The binder covers a sheet of strands on a methyltransferase, along with the loops beside it, a surface that mixes arginines, acidic side chains and exposed hydrophobic groups.

Target sequence: MSGQETAREFTSQMAVRRGRWRLYVALLGTTERWPEHSFNRALPVPTFTERADALSALGFELLPGAEWTWTEDSETHGDPSSAVLLIAETRVRSRAGVGA

Starting minibinder: RRADELLAYHFELDDDEAETIIFLRHREDAERLVELARERLAAEGITRLHISMRYSELSGTVEVRLYGPPDDEAEARRSARIFLDAAREVLSQ

Predicted starting complex, target first:
Amino acid sequence: MSGQETAREFTSQMAVRRGRWRLYVALLGTTERWPEHSFNRALPVPTFTERADALSALGFELLPGAEWTWTEDSETHGDPSSAVLLIAETRVRSRAGVGA
Amino acid sequence: RRADELLAYHFELDDDEAETIIFLRHREDAERLVELARERLAAEGITRLHISMRYSELSGTVEVRLYGPPDDEAEARRSARIFLDAAREVLSQ
């Protein structure tokens, strides 16, 4: 049964932390560590190919037609003078190895 | 409430930074979490960590992040536990 073609859809996020971009897949319904890849730089921002390669190495792929979208939040909720967080997001699905 | 509306929980500790992320279904619960967690962290003397909240239109979830430089690993883990316990309490109401 575990062979669902698009068994589960997930959100992948990419954010910079301590000068390094980190790309991870949020696994809903669990408290375990999320699959994560670190790029060893702040600039340039990882290319679309680099992100896709990282996702593939983690066992995931973009949904057909999915795009990366950027969102921003205040570092401190309710304080618009606080720094801005930038987060890139996309929708991904597991490759056959997660559903198998 | 519903423990199953704690959609995800993630804790990470690097050299100088801790980050705990909780995904919830409803903005009201997330706002209550922010309020409750701030109160409890302040009561423990933990004042350097930030709490951010954002709605993700892409996933239809509300992310609440507790992050920043803790004084040490013990504070990082204690703050994460306070945050998670607050979320569970919000969802039990």
């Amino acid at each position: 049964m575990s062979g669902q073609e698009t068994a589960r859809e997930f959100t992948s996020q990419m954010a910079v932390r301590r000068g390094r971009w980190r790309l991870y897949v949020a696994l809903l319904g669990t408290t375990e560590r999320w699959p994560e890849h670190s790029f060893n730089r702040a600039l340039p921002v990882p290319t679309f190919t680099e992100r896709a390669d990282a996702l593939s190495a983690l066992g995931f792929e973009l949904l057909p037609g999915a795009e990366w979208t950027w969102t921003e939040d205040s570092e401190t909720h309710g304080d618009p003078s606080s720094a801005v967080l930038l987060i890139a997001e996309t929708r991904v699905r597991s490759r056959a190895g997660v559903g198998a | 409430r519903r423990a199953d509306e704690l959609l995800a929980y993630h804790f990470e500790l690097d050299d100088d930074e801790a980050e705990t992320i909780i995904f919830l279904r409803h903005r009201e619960d997330a706002e209550r979490l922010v309020e409750l967690a701030r109160e409890r962290l302040a009561a423990e003397g933990i004042t350097r960590l930030h709490i951010s909240m954002r709605y993700s239109e892409l996933s239809g979830t509300v992310e609440v992040r507790l992050y920043g430089p803790p004084d040490d690993e013990a504070e990082a883990r204690r703050s994460a536990r306070i945050f998670l316990d607050a979320a569970r309490e919000v969802l039990s109401q």

All structures and outcomes here come from computer prediction, not laboratory measurement. Each trial makes swaps in the template, the best binder so far. Swapped residues always belong to the binder, and the partners they touch belong to the target.

Problem. Tyr9 rests on target Thr31, while Glu12 forms salt bridges with Arg17 and Arg22 but lies near acidic Glu36. What do Y9M and E12I do?

Solution. The predicted effect is neutral, so the template stays. Met9 keeps Thr31 and adds backbone hydrogen bonds to Thr30 and Trp34, while Ile12 only grazes Arg22 and Glu36. New bonds and reduced repulsion may offset the lost salt bridges.

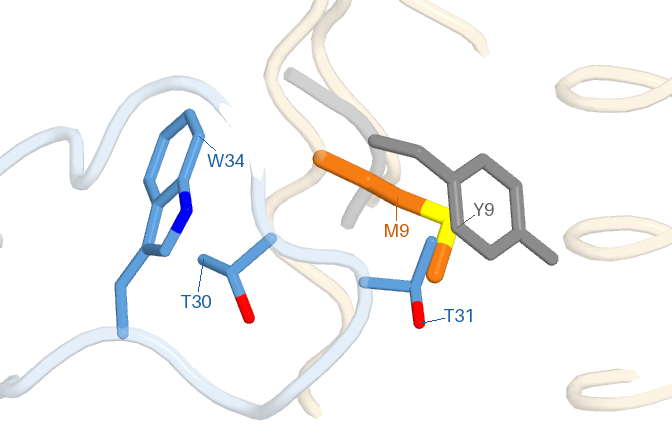
Y9M is shown near target Thr30, Thr31 and Trp34, with the old side chain gray, the new one orange and target residues blue. In every panel, a dashed line is a polar contact in that particular model; some don't hold up in repeat predictions, and the text doesn't count them.

Problem. Helical Val34 touches target His77. Strand residue Arg54 hydrogen-bonds to Thr71, lies against Ile87 and pairs with Asp73 and Glu89. How do V34A and R54E fare?

Solution. They are predicted to weaken binding greatly and are discarded. The binder cannot be placed reliably, so contacts offer no explanation. Trimming the His77 contact while removing salt bridges may be too much for this template, but neither swap is isolated.

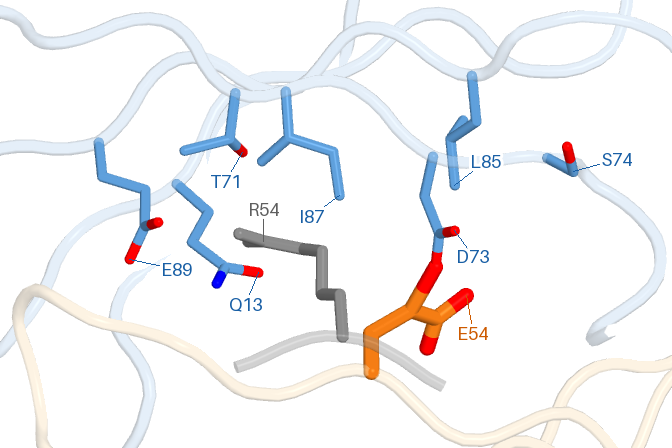
R54E is shown with target Thr71, Asp73, Ile87 and Glu89.

Problem. Met53 lies against target His77, and Glu63 hydrogen-bonds to Gln13 near acidic Glu89. What follows from M53Q and E63D?

Solution. Predicted binding is about the same, and the template stands. Gln53 still meets His77 and adds a backbone hydrogen bond to Asp73. Asp63 retains both the Gln13 bond and the like charge beside Glu89, so the essential chemistry seems preserved.

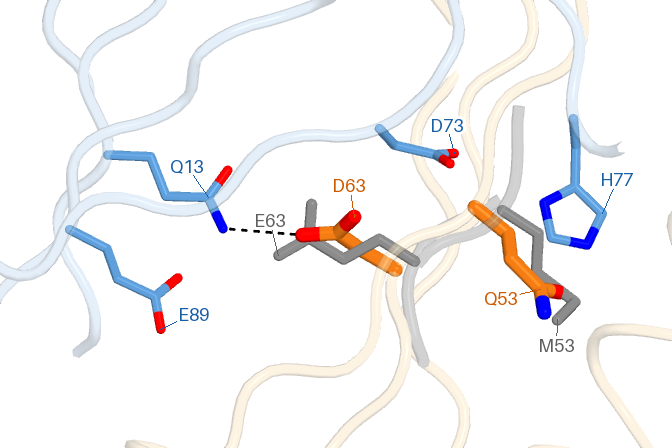
M53Q and E63D appear with target Gln13, Asp73, His77 and Glu89.

Problem. In the binder's first strand, Ala8 touches target Leu28, and His10 touches Arg33 and Trp34. Do A8N and H10W change anything?

Solution. Their predicted effect is neutral, and neither is kept. Asn8 reaches Trp34 as well as Leu28, while Trp10 has the same partners as histidine. The extra bulk apparently finds little more to grip.

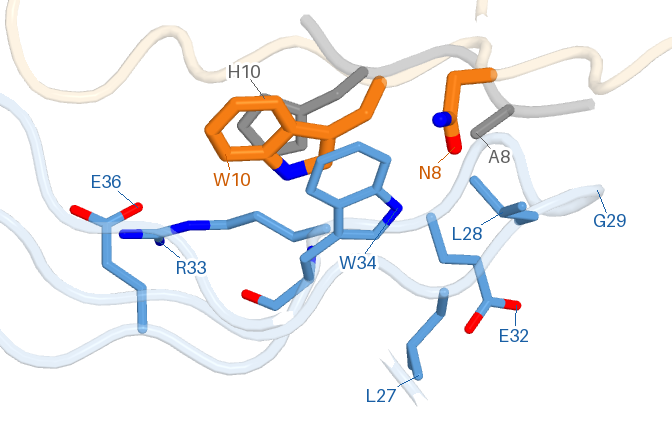
A8N and H10W appear with target Leu28, Arg33 and Trp34.

Problem. Ser52 sits against target Glu75, and Arg65, on the next strand, hydrogen-bonds to Gln13 and Tyr24. What happens with S52M and R65Q?

Solution. Modelled binding holds steady, leaving the template in place. Met52 extends to Leu85, and Gln65 bonds to Arg17 instead of the former partners. Added hydrophobic contact may balance the exchange of hydrogen bonds.

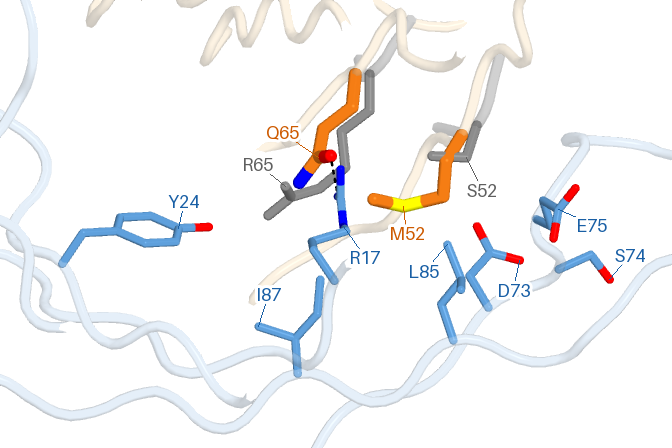
S52M and R65Q are drawn with target Arg17, Tyr24, Glu75 and Leu85.

Problem. Loop residue Leu58 nestles against target Glu89, Thr90 and Arg91, while Arg65 bonds to Gln13 and Tyr24. What should L58E and R65H do?

Solution. The predicted effect is negative, so both are dropped. No dependable bound structure emerges. One possibility is that glutamate at binder position 58 sacrifices nonpolar packing and repels target Glu89, though the histidine may contribute too.

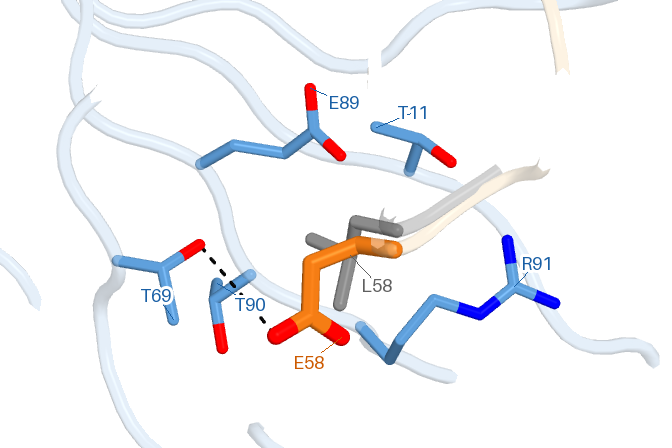
L58E is drawn with target Glu89, Thr90 and Arg91.

Problem. Ile21, in the second strand, touches target Trp34, and Glu63 bonds to Gln13 near Glu89. How do I21W and E63L compare?

Solution. They leave predicted binding roughly unchanged and are not adopted. Trp21 stays on Trp34, Leu63 hardly reaches Gln13, and binder Arg65 loses its bonds to Gln13 and Tyr24. Those losses may cancel any relief from removing the acid.

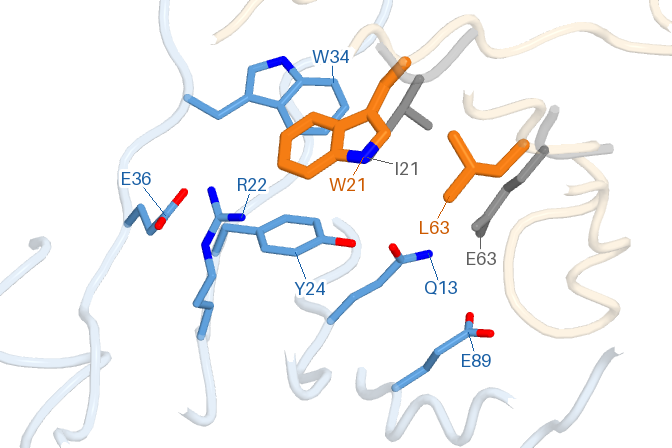
I21W and E63L are shown with target Gln13, Tyr24, Trp34 and Glu89.

Problem. Met53 contacts target His77, while loop residue Ser59 just brushes Thr11. What results from M53S and S59D?

Solution. The pair is predicted to weaken binding and is set aside. The binder's placement is too uncertain to read contacts. Serine may be too short to support target His77, although the new charge in the loop could also matter.

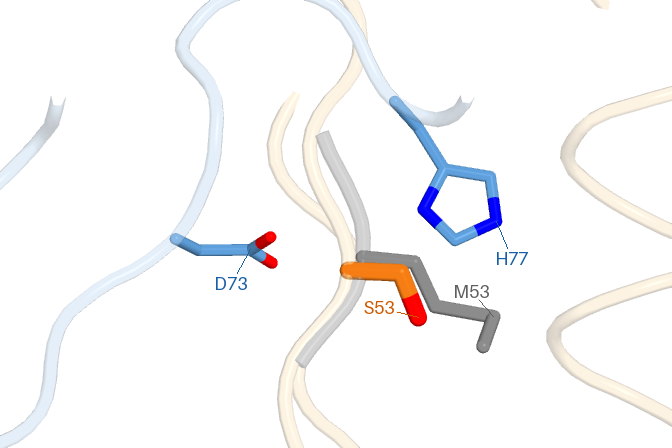
M53S is shown with target Asp73 and His77.

Problem. Ala8 touches target Leu28, and loop residue Asp15 has no consistent partner. What do A8I and D15N bring?

Solution. The predicted effect is neutral, and the template is retained. Ile8 meets Leu27 and Leu28, while Asn15 skims Arg18 and Arg20. Binder Phe23 loses Leu28, suggesting that packing is merely redistributed.

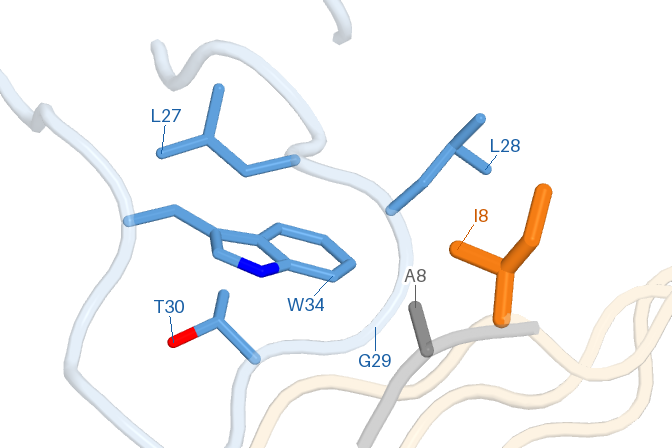
A8I appears with target Leu27, Leu28 and Trp34.

Problem. Glu17, in the second strand, leans on target Arg18, and Glu63 bonds to Gln13 beside Glu89. What is the effect of E17D and E63N?

Solution. Together they are predicted to strengthen binding greatly, and this design becomes the template. Asp17 keeps Arg18 and gains a salt bridge to target Arg17, while Asn63 keeps the Gln13 bond without a negative charge. Elsewhere, binder His10 bonds to the Trp34 backbone and binder Ile21 reaches Tyr24. Better charge matching at both swapped sites is a likely reason, though their shares cannot be separated.

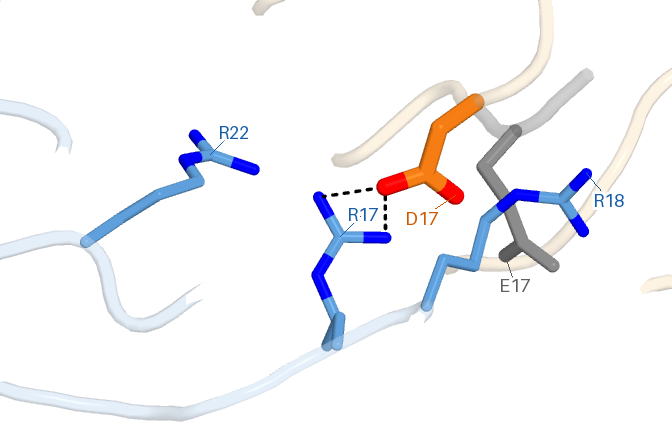
E17D appears with target Arg17, Arg18 and Arg22.

Problem. Helical Arg38 hydrogen-bonds to the backbone of target His77, and Leu58 covers Glu89, Thr90 and Arg91. How do R38L and L58A fare?

Solution. Their predicted effect is negative, so the template stays. Leu38 makes no lasting contact. Ala58 forms backbone hydrogen bonds to Thr11 and Arg91 but retains packing only with Glu89. Leucine's inability to donate a side-chain hydrogen bond, alanine's smaller surface, or both could be responsible.

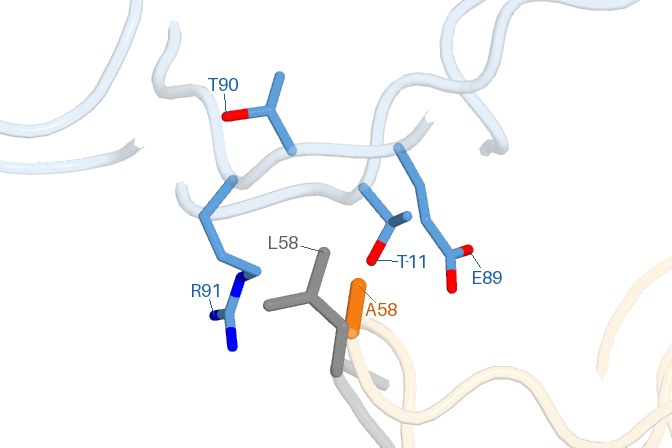
L58A is drawn with target Thr11, Glu89, Thr90 and Arg91.

Problem. Ser52 now lies in faint contact with target Asp73, Glu75 and their neighbours, and loop residue Pro69 grazes Arg18. What comes of S52K and P69W?

Solution. The predicted effect is strongly negative, and neither survives. Without a trustworthy complex, the cause is unclear. Lysine looks suited to the nearby acids, and the similarly long methionine is tolerated here, so replacing proline with bulky tryptophan may instead be disturbing the binder's loop.

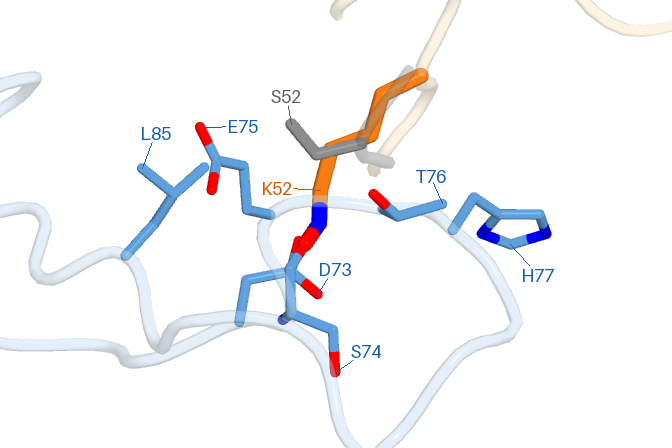
S52K is drawn with target Asp73, Glu75, His77 and Leu85.

Problem. Loop residue His50 hydrogen-bonds to target Glu75 and Thr76. Met53 touches His77 and bonds through its backbone to Asp73. What do H50P and M53L do?

Solution. They are predicted to strengthen binding, and both enter the template. Those hydrogen bonds disappear, but Pro50 rests on Glu75 and Leu53 on His77. Binder Ser52 gains a backbone-to-backbone bond with Glu75, and binder Glu31 reaches His77. Proline's rigidity, leucine's fit or both may settle the third strand against this target loop.

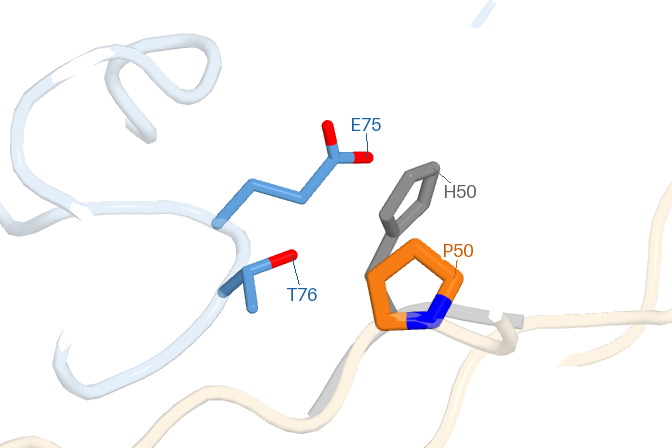
H50P is shown with target Glu75 and Thr76.

Problem. Asp14, in the first strand, forms salt bridges with target Arg20 and Arg22, and Leu53 touches His77. What follows from D14A and L53R?

Solution. The swaps are predicted to weaken binding and are left behind. Ala14 scarcely meets Arg20, while Arg53 still contacts His77. Losing the salt bridges is a plausible cause, even though binder Glu19 picks up Arg22, but a cost from the new arginine cannot be excluded.

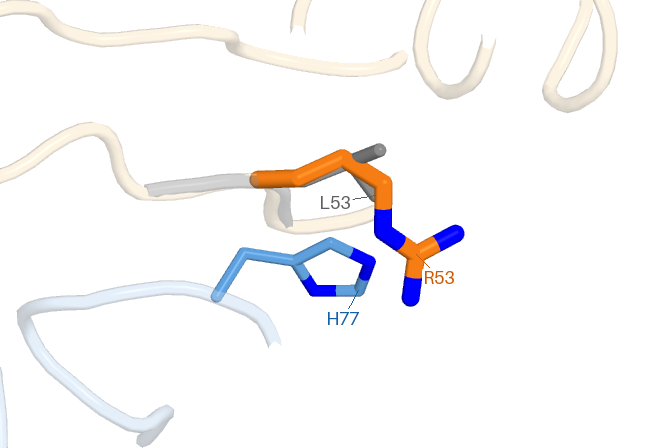
L53R is shown with target His77.

Problem. Loop residue Asp16 pairs with target Arg20 and makes a backbone hydrogen bond to Arg18. Arg54 bonds to Thr71, touches Asp73 and Ile87, and pairs with Glu89. How do D16N and R54E turn out?

Solution. The predicted effect is positive, and both are carried forward. Asn16 bonds to the Arg18 backbone and lies against Arg18 and Arg20, while binder Asp15 takes over the Arg20 salt bridge. Glu54 touches Thr71, Asp73 and Ile87, contacts that do not explain a gain, so the rearranged loop may be responsible. R54E also features in the large predicted loss with V34A, suggesting that the accompanying swap or the template matters.

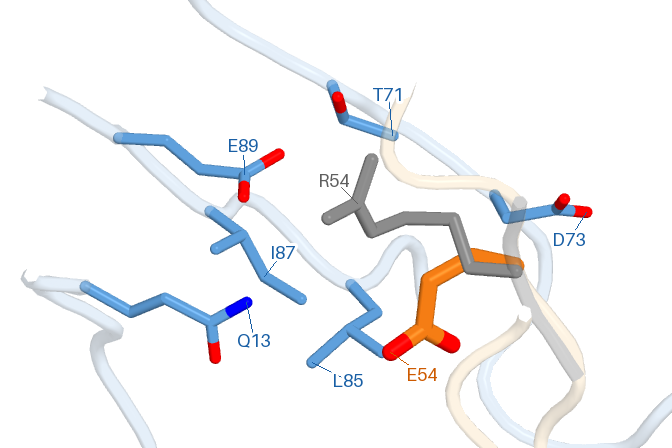
R54E appears with target Thr71, Asp73, Ile87 and Glu89.

Problem. Asp15 pairs with target Arg20, and Asn63 now only brushes Gln13. What happens with D15E and N63W?

Solution. They are predicted to weaken binding sharply, so the template is kept. Trp63 reaches Thr11, Gln13, Ala26 and Trp34, but Glu15 has no stable partner. Binder Asn16 loses Arg18, and binder Tyr9 loses its backbone bond to Gly29. The large ring may shift the binder, or the longer acid may unsettle its loop.

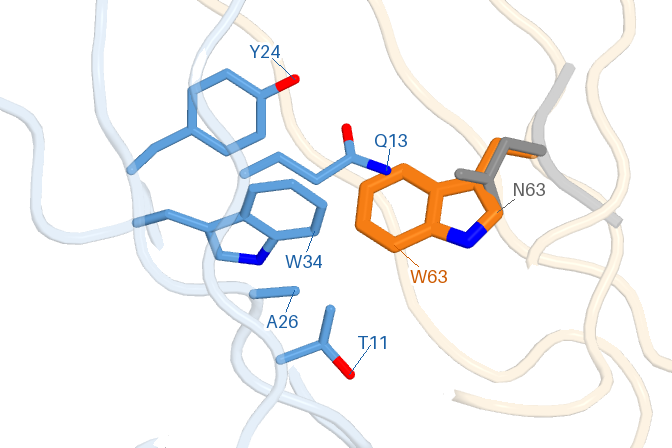
N63W appears with target Thr11, Gln13, Ala26 and Trp34.

The best design carries D16N, E17D, H50P, M53L, R54E and E63N, and is predicted to bind far more strongly than the starting binder.

Final sequence: RRADELLAYHFELDDNDAETIIFLRHREDAERLVELARERLAAEGITRLPISLEYSELSGTVNVRLYGPPDDEAEARRSARIFLDAAREVLSQ

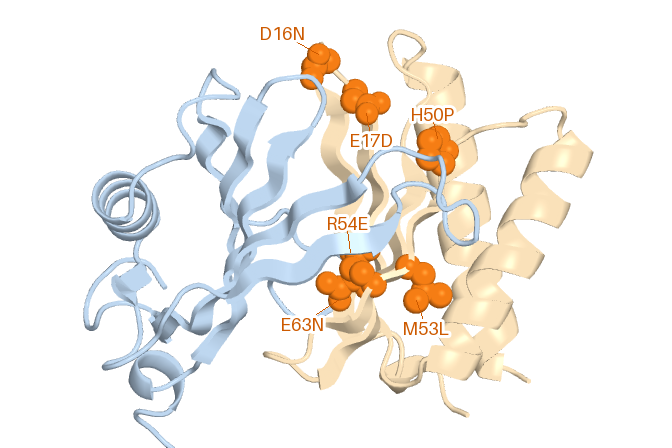
The final complex is shown with the target pale blue, the binder pale orange and the changed side chains as orange spheres.

Because the swaps come in pairs, preferences at single positions remain inferences. The predictions favor aspartates at binder positions 14, 15 and 17, with asparagine at 16, facing target Arg17, Arg18, Arg20 and Arg22. They also favor backbone pairing on both flanks: binder Leu7 and Tyr9 with target Gly29, and binder Ile51 and Ser52 with target His77 and Glu75.

Around that His77 loop, the favored binder offers Val34, Pro50 and Leu53 for packing and Arg38 as a hydrogen-bond donor. It covers target Trp34 with ring-bearing or hydrophobic side chains at 10, 21 and 23, keeps leucine at 58, and places a small neutral amide at 63 near target Gln13. Binder position 54 need not be positive. The predictions argue against combinations that strip acids from the arginine-facing segment, shrink binder residues 34, 53 or 58, or put tryptophan at 63 or 69.